Our target is a phage head completion protein from Eubacteriales, or possibly one domain of it.

Target sequence: MRLRNLKAYTLYKAKYVLDDERNQVLDGYEEIAHIYADIQPCKGEVKVQLYGKEITKYLTVYMNIQEGVEEGLYIEANGKYYEIQAIEKWQTHMRFDIKVVV

Starting antibody Fv, its heavy (H:) and light (L:) chains each numbered sequentially: VH: EVQLQQPGPVLVKPGPSVKISCKASGFKFTNYDMHWVKQSHGKSLEWIGLVQPKYDKIYYNQQFKGKATLTVDTSSSTAYMDLNSLTSEDSAVYYCTRTGPGRRNLYVWGTGTTVTVSS VL: QIVLTQSPALMAASPGEKVTITCSVSSSVNSKRFHWYQQKSETSPKPWIYGASNLESGVPVRFSGSGSGTSYSLTISSMEAEDAATYYCQQADMLPHTFGGGTKLEIK

Predicted complex (target, then binder):
Amino acid sequence: MRLRNLKAYTLYKAKYVLDDERNQVLDGYEEIAHIYADIQPCKGEVKVQLYGKEITKYLTVYMNIQEGVEEGLYIEANGKYYEIQAIEKWQTHMRFDIKVVV
Amino acid sequence: EVQLQQPGPVLVKPGPSVKISCKASGFKFTNYDMHWVKQSHGKSLEWIGLVQPKYDKIYYNQQFKGKATLTVDTSSSTAYMDLNSLTSEDSAVYYCTRTGPGRRNLYVWGTGTTVTVSS
Amino acid sequence: QIVLTQSPALMAASPGEKVTITCSVSSSVNSKRFHWYQQKSETSPKPWIYGASNLESGVPVRFSGSGSGTSYSLTISSMEAEDAATYYCQQADMLPHTFGGGTKLEIK
């Protein structure tokens, strides 16, 4: 199956610094790769069962397999950052949900 | 100095193919995506496709799929575009370009190769 | 594919005049992936404005860019002879990447 409607996105790693009380605090995002993906609203009966009312906080990403795209990294879309969840891989492509960072 | 060197003008007959090189220097070749752009005489720029050498991935404009074949040779830091089944519609200037870091614009442009397909 | 329509296709301006070139995009694109290029005769296009509004190094401050979504513009506050060139807009948000048809700007 060939992917269609690919758009350009940026893959990020979170940056952390310590505050005055030695807690780790998010200090922004460091760009690590350019990716091309089809990102859609998270939907469907299985996803509703999985996320319930929080399903609106998730998007689903379809892209070609690319080294370095891993759970716990971030994608910026529509002015927001999203954290990559568990990744499903097939022979030529991968699919994963991403969750908005508040 | 960052450079993308392309061959000078070529004159070719209709029917066969032509392979255009793009020799990169002054940067780590595998760190950047390489794009190809066609500029027809008096016409707008058309995006042909890109190669990501780091991931061995190629993305084509559907309009050029089957017409253009994009490859890279990382050992020589050279990108290639092969145009097949040449017709007069393929007469144009062809550019290779490299993106700028984080900006996604076409930042470094090759010198351009004018291909003329004569009848 | 996303179609970019530049207006006007051809214009002329006297030194000191304000120039505005527009680029209409057939569906909304990320302005951070919207760019302008300047091309003079017999040369490669040059990056000019990136991310809709950021001037490339060496671009005179009389140039500015603005816009978002489906509507973008390039403005020269006071035309100079060296600004005569063809200007192209580009979206690099959706594949395939696409360009506008160009605006040829001449000096009177």

Every structure and binding outcome you will meet here comes from a model, and none has been measured.

## Trial 1: H:Tyr59

If we make H:p.Tyr59Phe, binding is predicted to be much poorer. In the parent, our best design so far, this CDR-H2 tyrosine rests against target Leu6 and Tyr36. The replacement removes only a hydroxyl, yet the variant has no reliable binding pose. The old contacts don't tell us why.

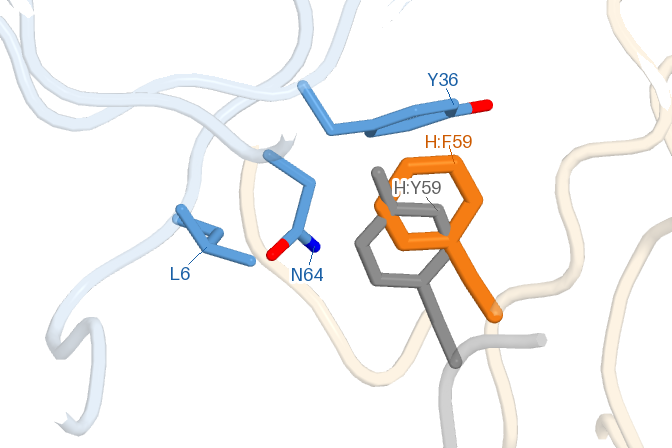
H:p.Tyr59Phe near target Leu6, Tyr36 and Asn64, with the old side chain gray, the new one orange and the target blue. Throughout, dashed lines are the polar contacts of just the one model drawn; the description keeps to bonds found in a majority of the models.

## Trial 2: H:Asp33 and H:Lys57

Predicted binding after H:p.Asp33Glu and H:p.Lys57Gln is improved. In CDR-H1, the aspartate only grazes target His34 and Tyr36, while the longer glutamate packs against Tyr36 and hydrogen-bonds to it. In CDR-H2, glutamine keeps lysine's bond to the target Ile65 backbone and adds one to Asn64. Meanwhile, H:Arg104 trades a bond to target Thr10 for one to Tyr36. Better polar pairing may explain the gain, though we can't divide the credit. Both replacements go forward.

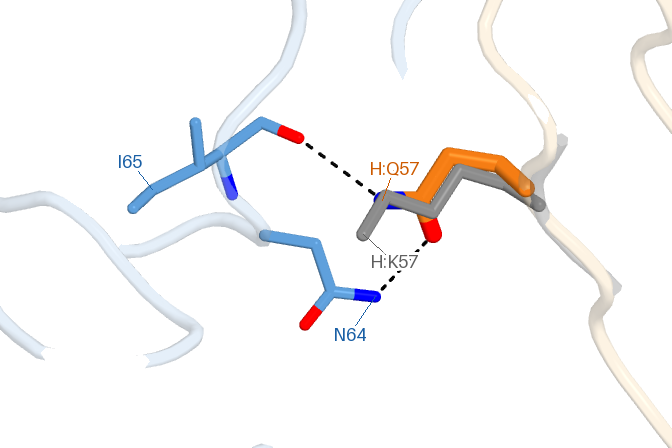
H:p.Lys57Gln beside target Asn64 and Ile65.

## Trial 3: H:Glu33, L:Met94 and L:His97

With H:p.Glu33Phe, L:p.Met94Gln and L:p.His97Leu, modelled binding worsens sharply. In the parent, the CDR-L3 residues L:Met94 and L:His97 lie against target Lys7 and brush Tyr36, respectively. Phenylalanine cannot make H:Glu33's hydrogen bond to Tyr36, which is one suspect, but the variant gives us no trustworthy pose to inspect.

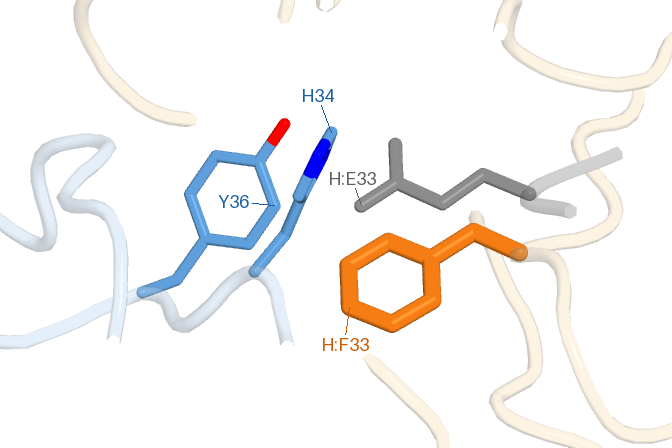
H:p.Glu33Phe with target His34 and Tyr36.

## Trial 4: H:Tyr55

Predicted binding strength for H:p.Tyr55Lys seems far lower than the parent's. Both side chains reach from CDR-H2 to target Gln66, in a loop. However, H:Gln57 loses its bond to target Asn64, and L:Arg33 its bond to the Ala8 backbone. Perhaps a broad ring steadies this edge better than a flexible, charged chain.

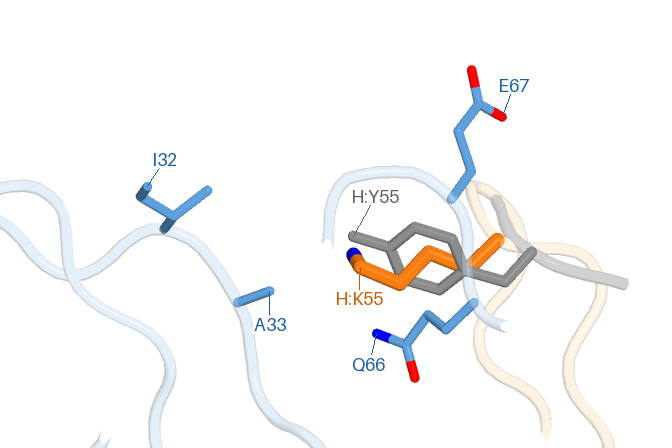
H:p.Tyr55Lys among target Ile32, Ala33, Gln66 and Glu67.

## Trial 5: H:Leu50

As far as predicted binding goes, H:p.Leu50Ile is detrimental. Either residue at this CDR-H2 position packs against target Tyr36, though L:Arg33 again lets go of the Ala8 backbone. Isoleucine branches closer to the main chain and may fit less comfortably, but the contacts leave the cause open.

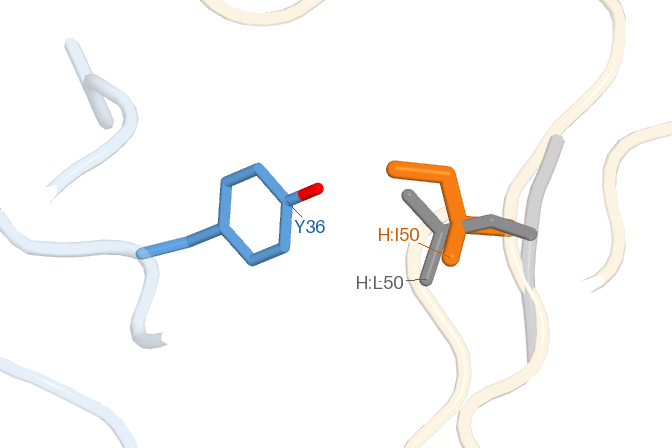
H:p.Leu50Ile next to target Tyr36.

## Trial 6: L:Arg33

Now L:p.Arg33Met, whose predicted effect on binding is favorable. The CDR-L1 arginine packs on target Ala8 and hydrogen-bonds to its backbone, whereas methionine scarcely reaches it. So we gain while giving up contact. Possibly the bond never repaid the cost of pulling a charged group out of water. Methionine joins the parent.

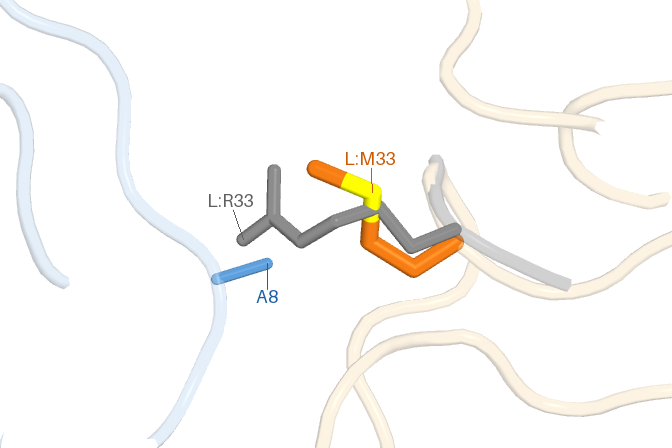
L:p.Arg33Met beside target Ala8.

## Trial 7: H:Tyr59, H:Arg104 and L:Ala92

If we combine H:p.Tyr59Arg, H:p.Arg104Phe and L:p.Ala92Ser, binding is expected to be much poorer. H:Arg59 abandons target Leu6 and Tyr36 for Asn64, which loses its bond to H:Gln57. In CDR-H3, H:Phe104 still packs on target Ala8 and His34, but cannot reproduce arginine's hydrogen bonds to His34, Tyr36 and the backbones of Tyr9 and Ile35. H:Gln52 also releases the target His34 backbone, and L:92, in CDR-L3, remains marginal. Some new packing appears elsewhere, apparently too little to compensate.

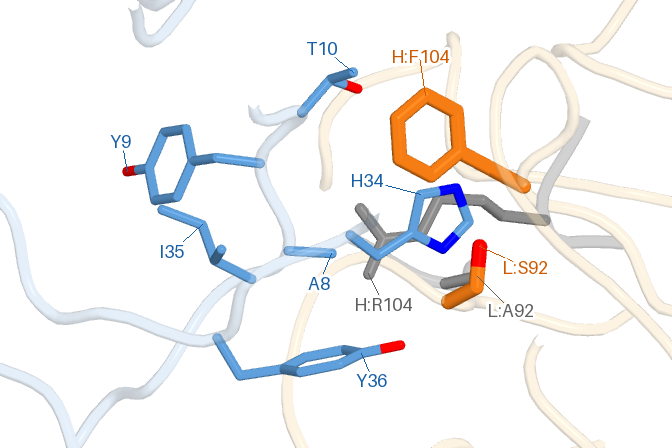
H:p.Arg104Phe and L:p.Ala92Ser with target Ala8 to Thr10 and His34 to Tyr36.

## Trial 8: H:Arg104 and L:Leu95

Computed binding after H:p.Arg104Pro and L:p.Leu95Arg is greatly reduced, and no dependable pose emerges. The parent's L:Leu95, in CDR-L3, pairs backbone to backbone with target Leu6 and nestles against Leu6 and Tyr36. Arginine would bring charge into that nonpolar patch, while proline would strip away H:104's hydrogen bonds. Either could be responsible.

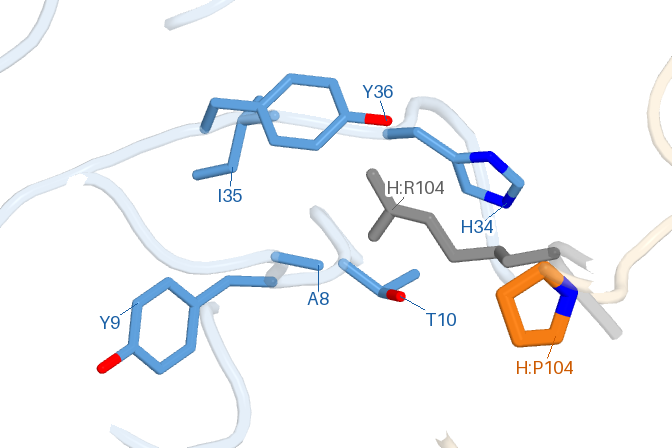
H:p.Arg104Pro, superimposed on the parent's pose, with target Ala8 to Thr10 and His34 to Tyr36.

## Trial 9: H:Arg104 and L:Met33

With H:p.Arg104Gly and L:p.Met33Tyr, predicted binding falls steeply. Tyrosine does more than methionine, packing on target Ala8 and bonding to Thr10. Glycine, though, holds no lasting contact where arginine bridged the target's strands. That vacancy is a plausible cause, although this pair doesn't isolate it.

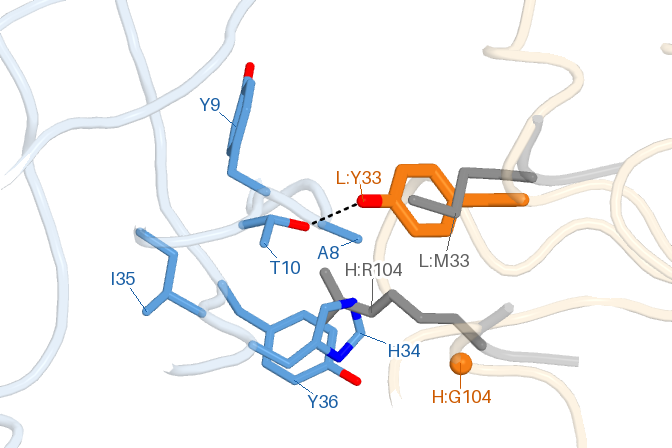
H:p.Arg104Gly and L:p.Met33Tyr facing target Ala8 to Thr10 and His34 to Tyr36.

## Trial 10: H:Arg104

Modelled binding strength for H:p.Arg104His seems about level with the parent's. Histidine gives up arginine's bonds but packs on target His34 and bonds to Thr10. His34 also gains packing from H:Glu33 and a bond from the H:Arg103 backbone. A compact polar ring can apparently stand in here. We keep the parent.

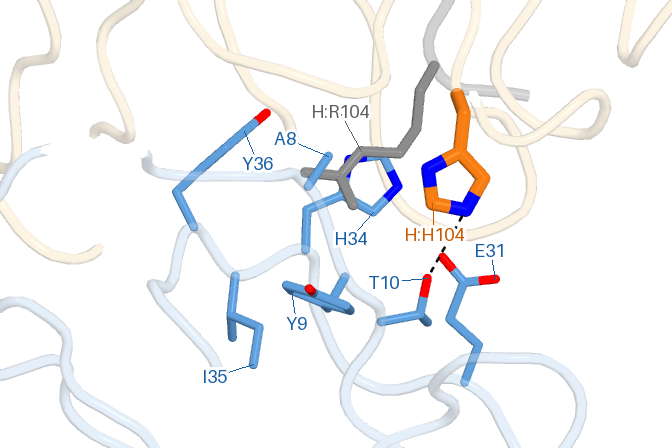
H:p.Arg104His with target residues including Thr10, Glu31, His34 and Tyr36.

## Trial 11: H:Tyr55, H:Gln57 and L:Leu95

For predicted binding, the combination of H:p.Tyr55Leu, H:p.Gln57Tyr and L:p.Leu95Pro is strongly detrimental. Without a credible pose, we can only consider what is at risk: the ring against target Gln66, the amide bonding to Asn64 and Ile65, and the backbone pairing with Leu6. Proline has no backbone NH to donate, so it may disrupt that pairing.

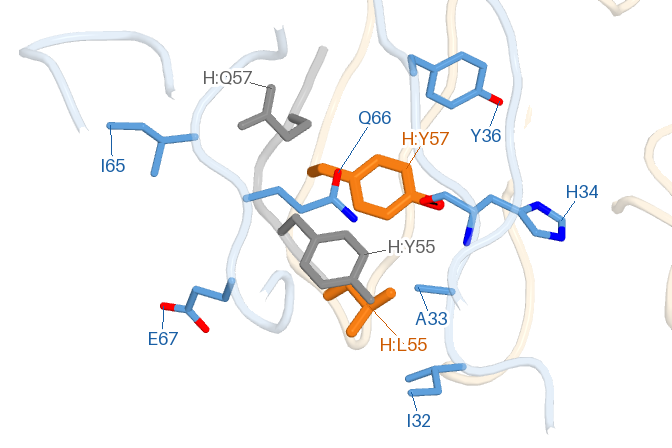
H:p.Tyr55Leu and H:p.Gln57Tyr near target residues including His34, Tyr36, Ile65 and Gln66.

## Trial 12: H:Gln52

Next is H:p.Gln52His, with a strongly unfavorable predicted effect on binding. This CDR-H2 glutamine hydrogen-bonds to the target His34 backbone. Histidine makes no stable contact, and H:Gln57 loses target Asn64 as well. Being polar seems insufficient here, and the flexible amide's reach probably matters.

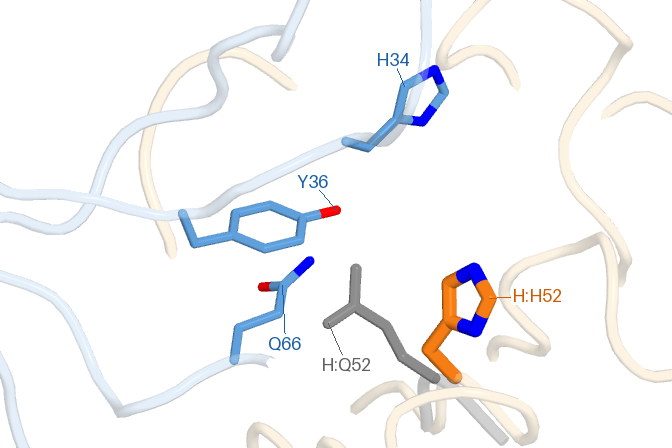
H:p.Gln52His with target His34, Tyr36 and Gln66.

## Trial 13: H:Tyr59, H:Arg104 and L:Met94

If we make H:p.Tyr59Phe, H:p.Arg104His and L:p.Met94Leu together, binding is predicted to be better. Phenylalanine preserves the packing on target Leu6 and Tyr36, and leucine that on Asn5 and Lys7. Histidine packs on target Ala8 and His34, replacing arginine's bonds with one to Thr10. H:Gln57 switches from target Ile65 to Gln66, and L:Asp93 loses its salt bridge to Lys7.

Remember that the phenylalanine alone fared badly in the starting design, and the histidine alone made little difference. Context evidently matters, and we can't assume the leucine deserves the credit. All three go forward.

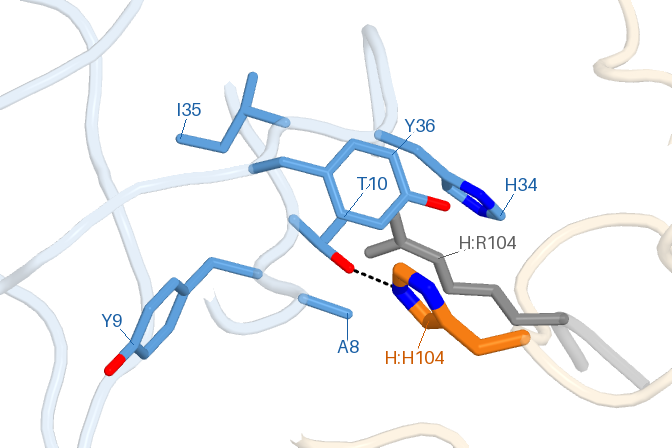
H:p.Arg104His alongside target Ala8 to Thr10 and His34 to Tyr36.

## Trial 14: H:Glu33, H:Leu50 and L:Leu94

Expected binding after H:p.Glu33Tyr, H:p.Leu50Phe and L:p.Leu94Ile is greatly reduced. H:Tyr33 leaves target Tyr36 and bonds to the His34 backbone, which H:Gln52 releases. H:Phe50 still meets Tyr36, while L:Ile94 keeps target Lys7 but not Asn5. H:Gln57 loses its bond to Asn64 and L:Leu95 its packing on Leu6, although L:Asp93's salt bridge returns. The larger rings may crowd Tyr36 and displace their neighbors.

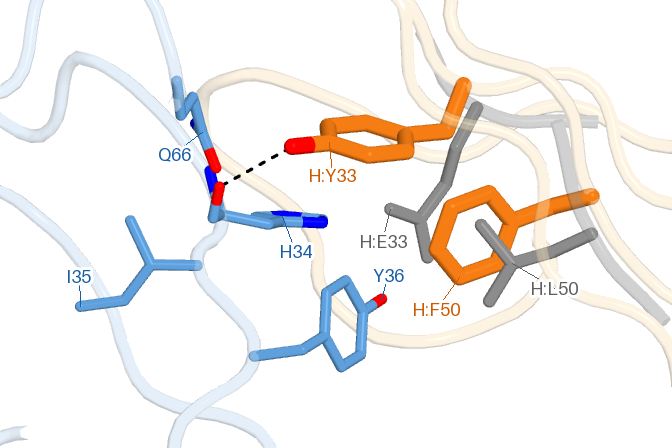
H:p.Glu33Tyr and H:p.Leu50Phe around target His34, Ile35, Tyr36 and Gln66.

## Trial 15: L:His97

With L:p.His97Asp, predicted binding roughly holds. Histidine only skims target Tyr36 and aspartate makes no persistent contact, so there seems little to lose or gain. The parent stays.

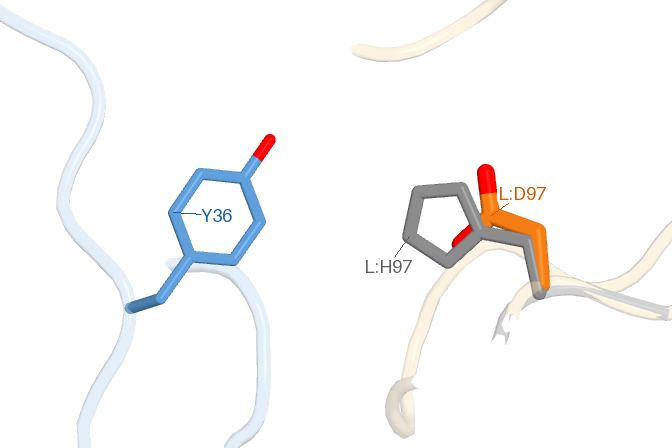
L:p.His97Asp near target Tyr36.

## The design and its target

Our best design comes from trial 13, carrying H:p.Asp33Glu, H:p.Lys57Gln, H:p.Tyr59Phe, H:p.Arg104His, L:p.Arg33Met and L:p.Met94Leu. Its interface is modelled with confidence, and its predicted binding is far better than that of the starting design.

Final sequence: VH: EVQLQQPGPVLVKPGPSVKISCKASGFKFTNYEMHWVKQSHGKSLEWIGLVQPKYDQIFYNQQFKGKATLTVDTSSSTAYMDLNSLTSEDSAVYYCTRTGPGRHNLYVWGTGTTVTVSS VL: QIVLTQSPALMAASPGEKVTITCSVSSSVNSKMFHWYQQKSETSPKPWIYGASNLESGVPVRFSGSGSGTSYSLTISSMEAEDAATYYCQQADLLPHTFGGGTKLEIK

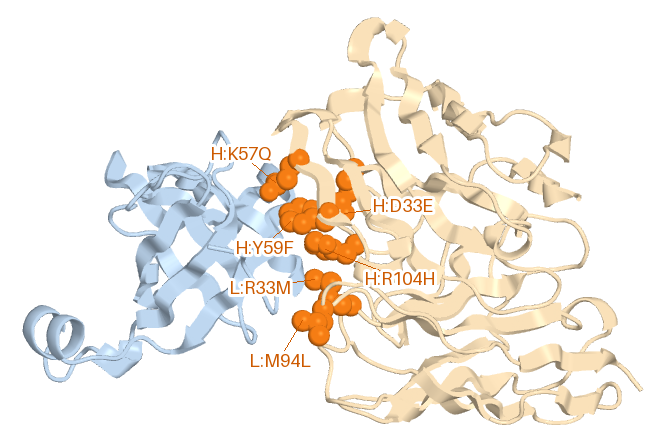
The final complex, with the target pale blue, the binder pale orange and side chains that differ from the start as orange spheres.

So what does this target want? The predictions favor surrounding target Tyr36 and Leu6 with closely fitted nonpolar groups: leucines at H:50 and L:95, and a ring at H:59, with phenylalanine's success depending on context. Around that patch, they favor well-placed hydrogen bonds, from H:Glu33 to Tyr36, H:Gln52 to the His34 backbone, and H:Gln57 to Asn64 and Gln66. H:Tyr55 covers the target's Gln66 loop.

At H:104, they favor histidine or arginine, which can both pack and hydrogen-bond across the target's strands. In the light chain, L:Asp93 and L:Leu95 pair with the backbone of target Ala8 and Leu6, while methionine at L:33 is preferred to arginine and leucine suits L:94.

The models argue against lysine at H:55, histidine at H:52 and isoleucine at H:50. More tentatively, since these appear only in combinations, avoid aromatic bulk at H:33 and H:50, arginine at H:59, arginine or proline at L:95, and side chains at H:104 that cannot hydrogen-bond.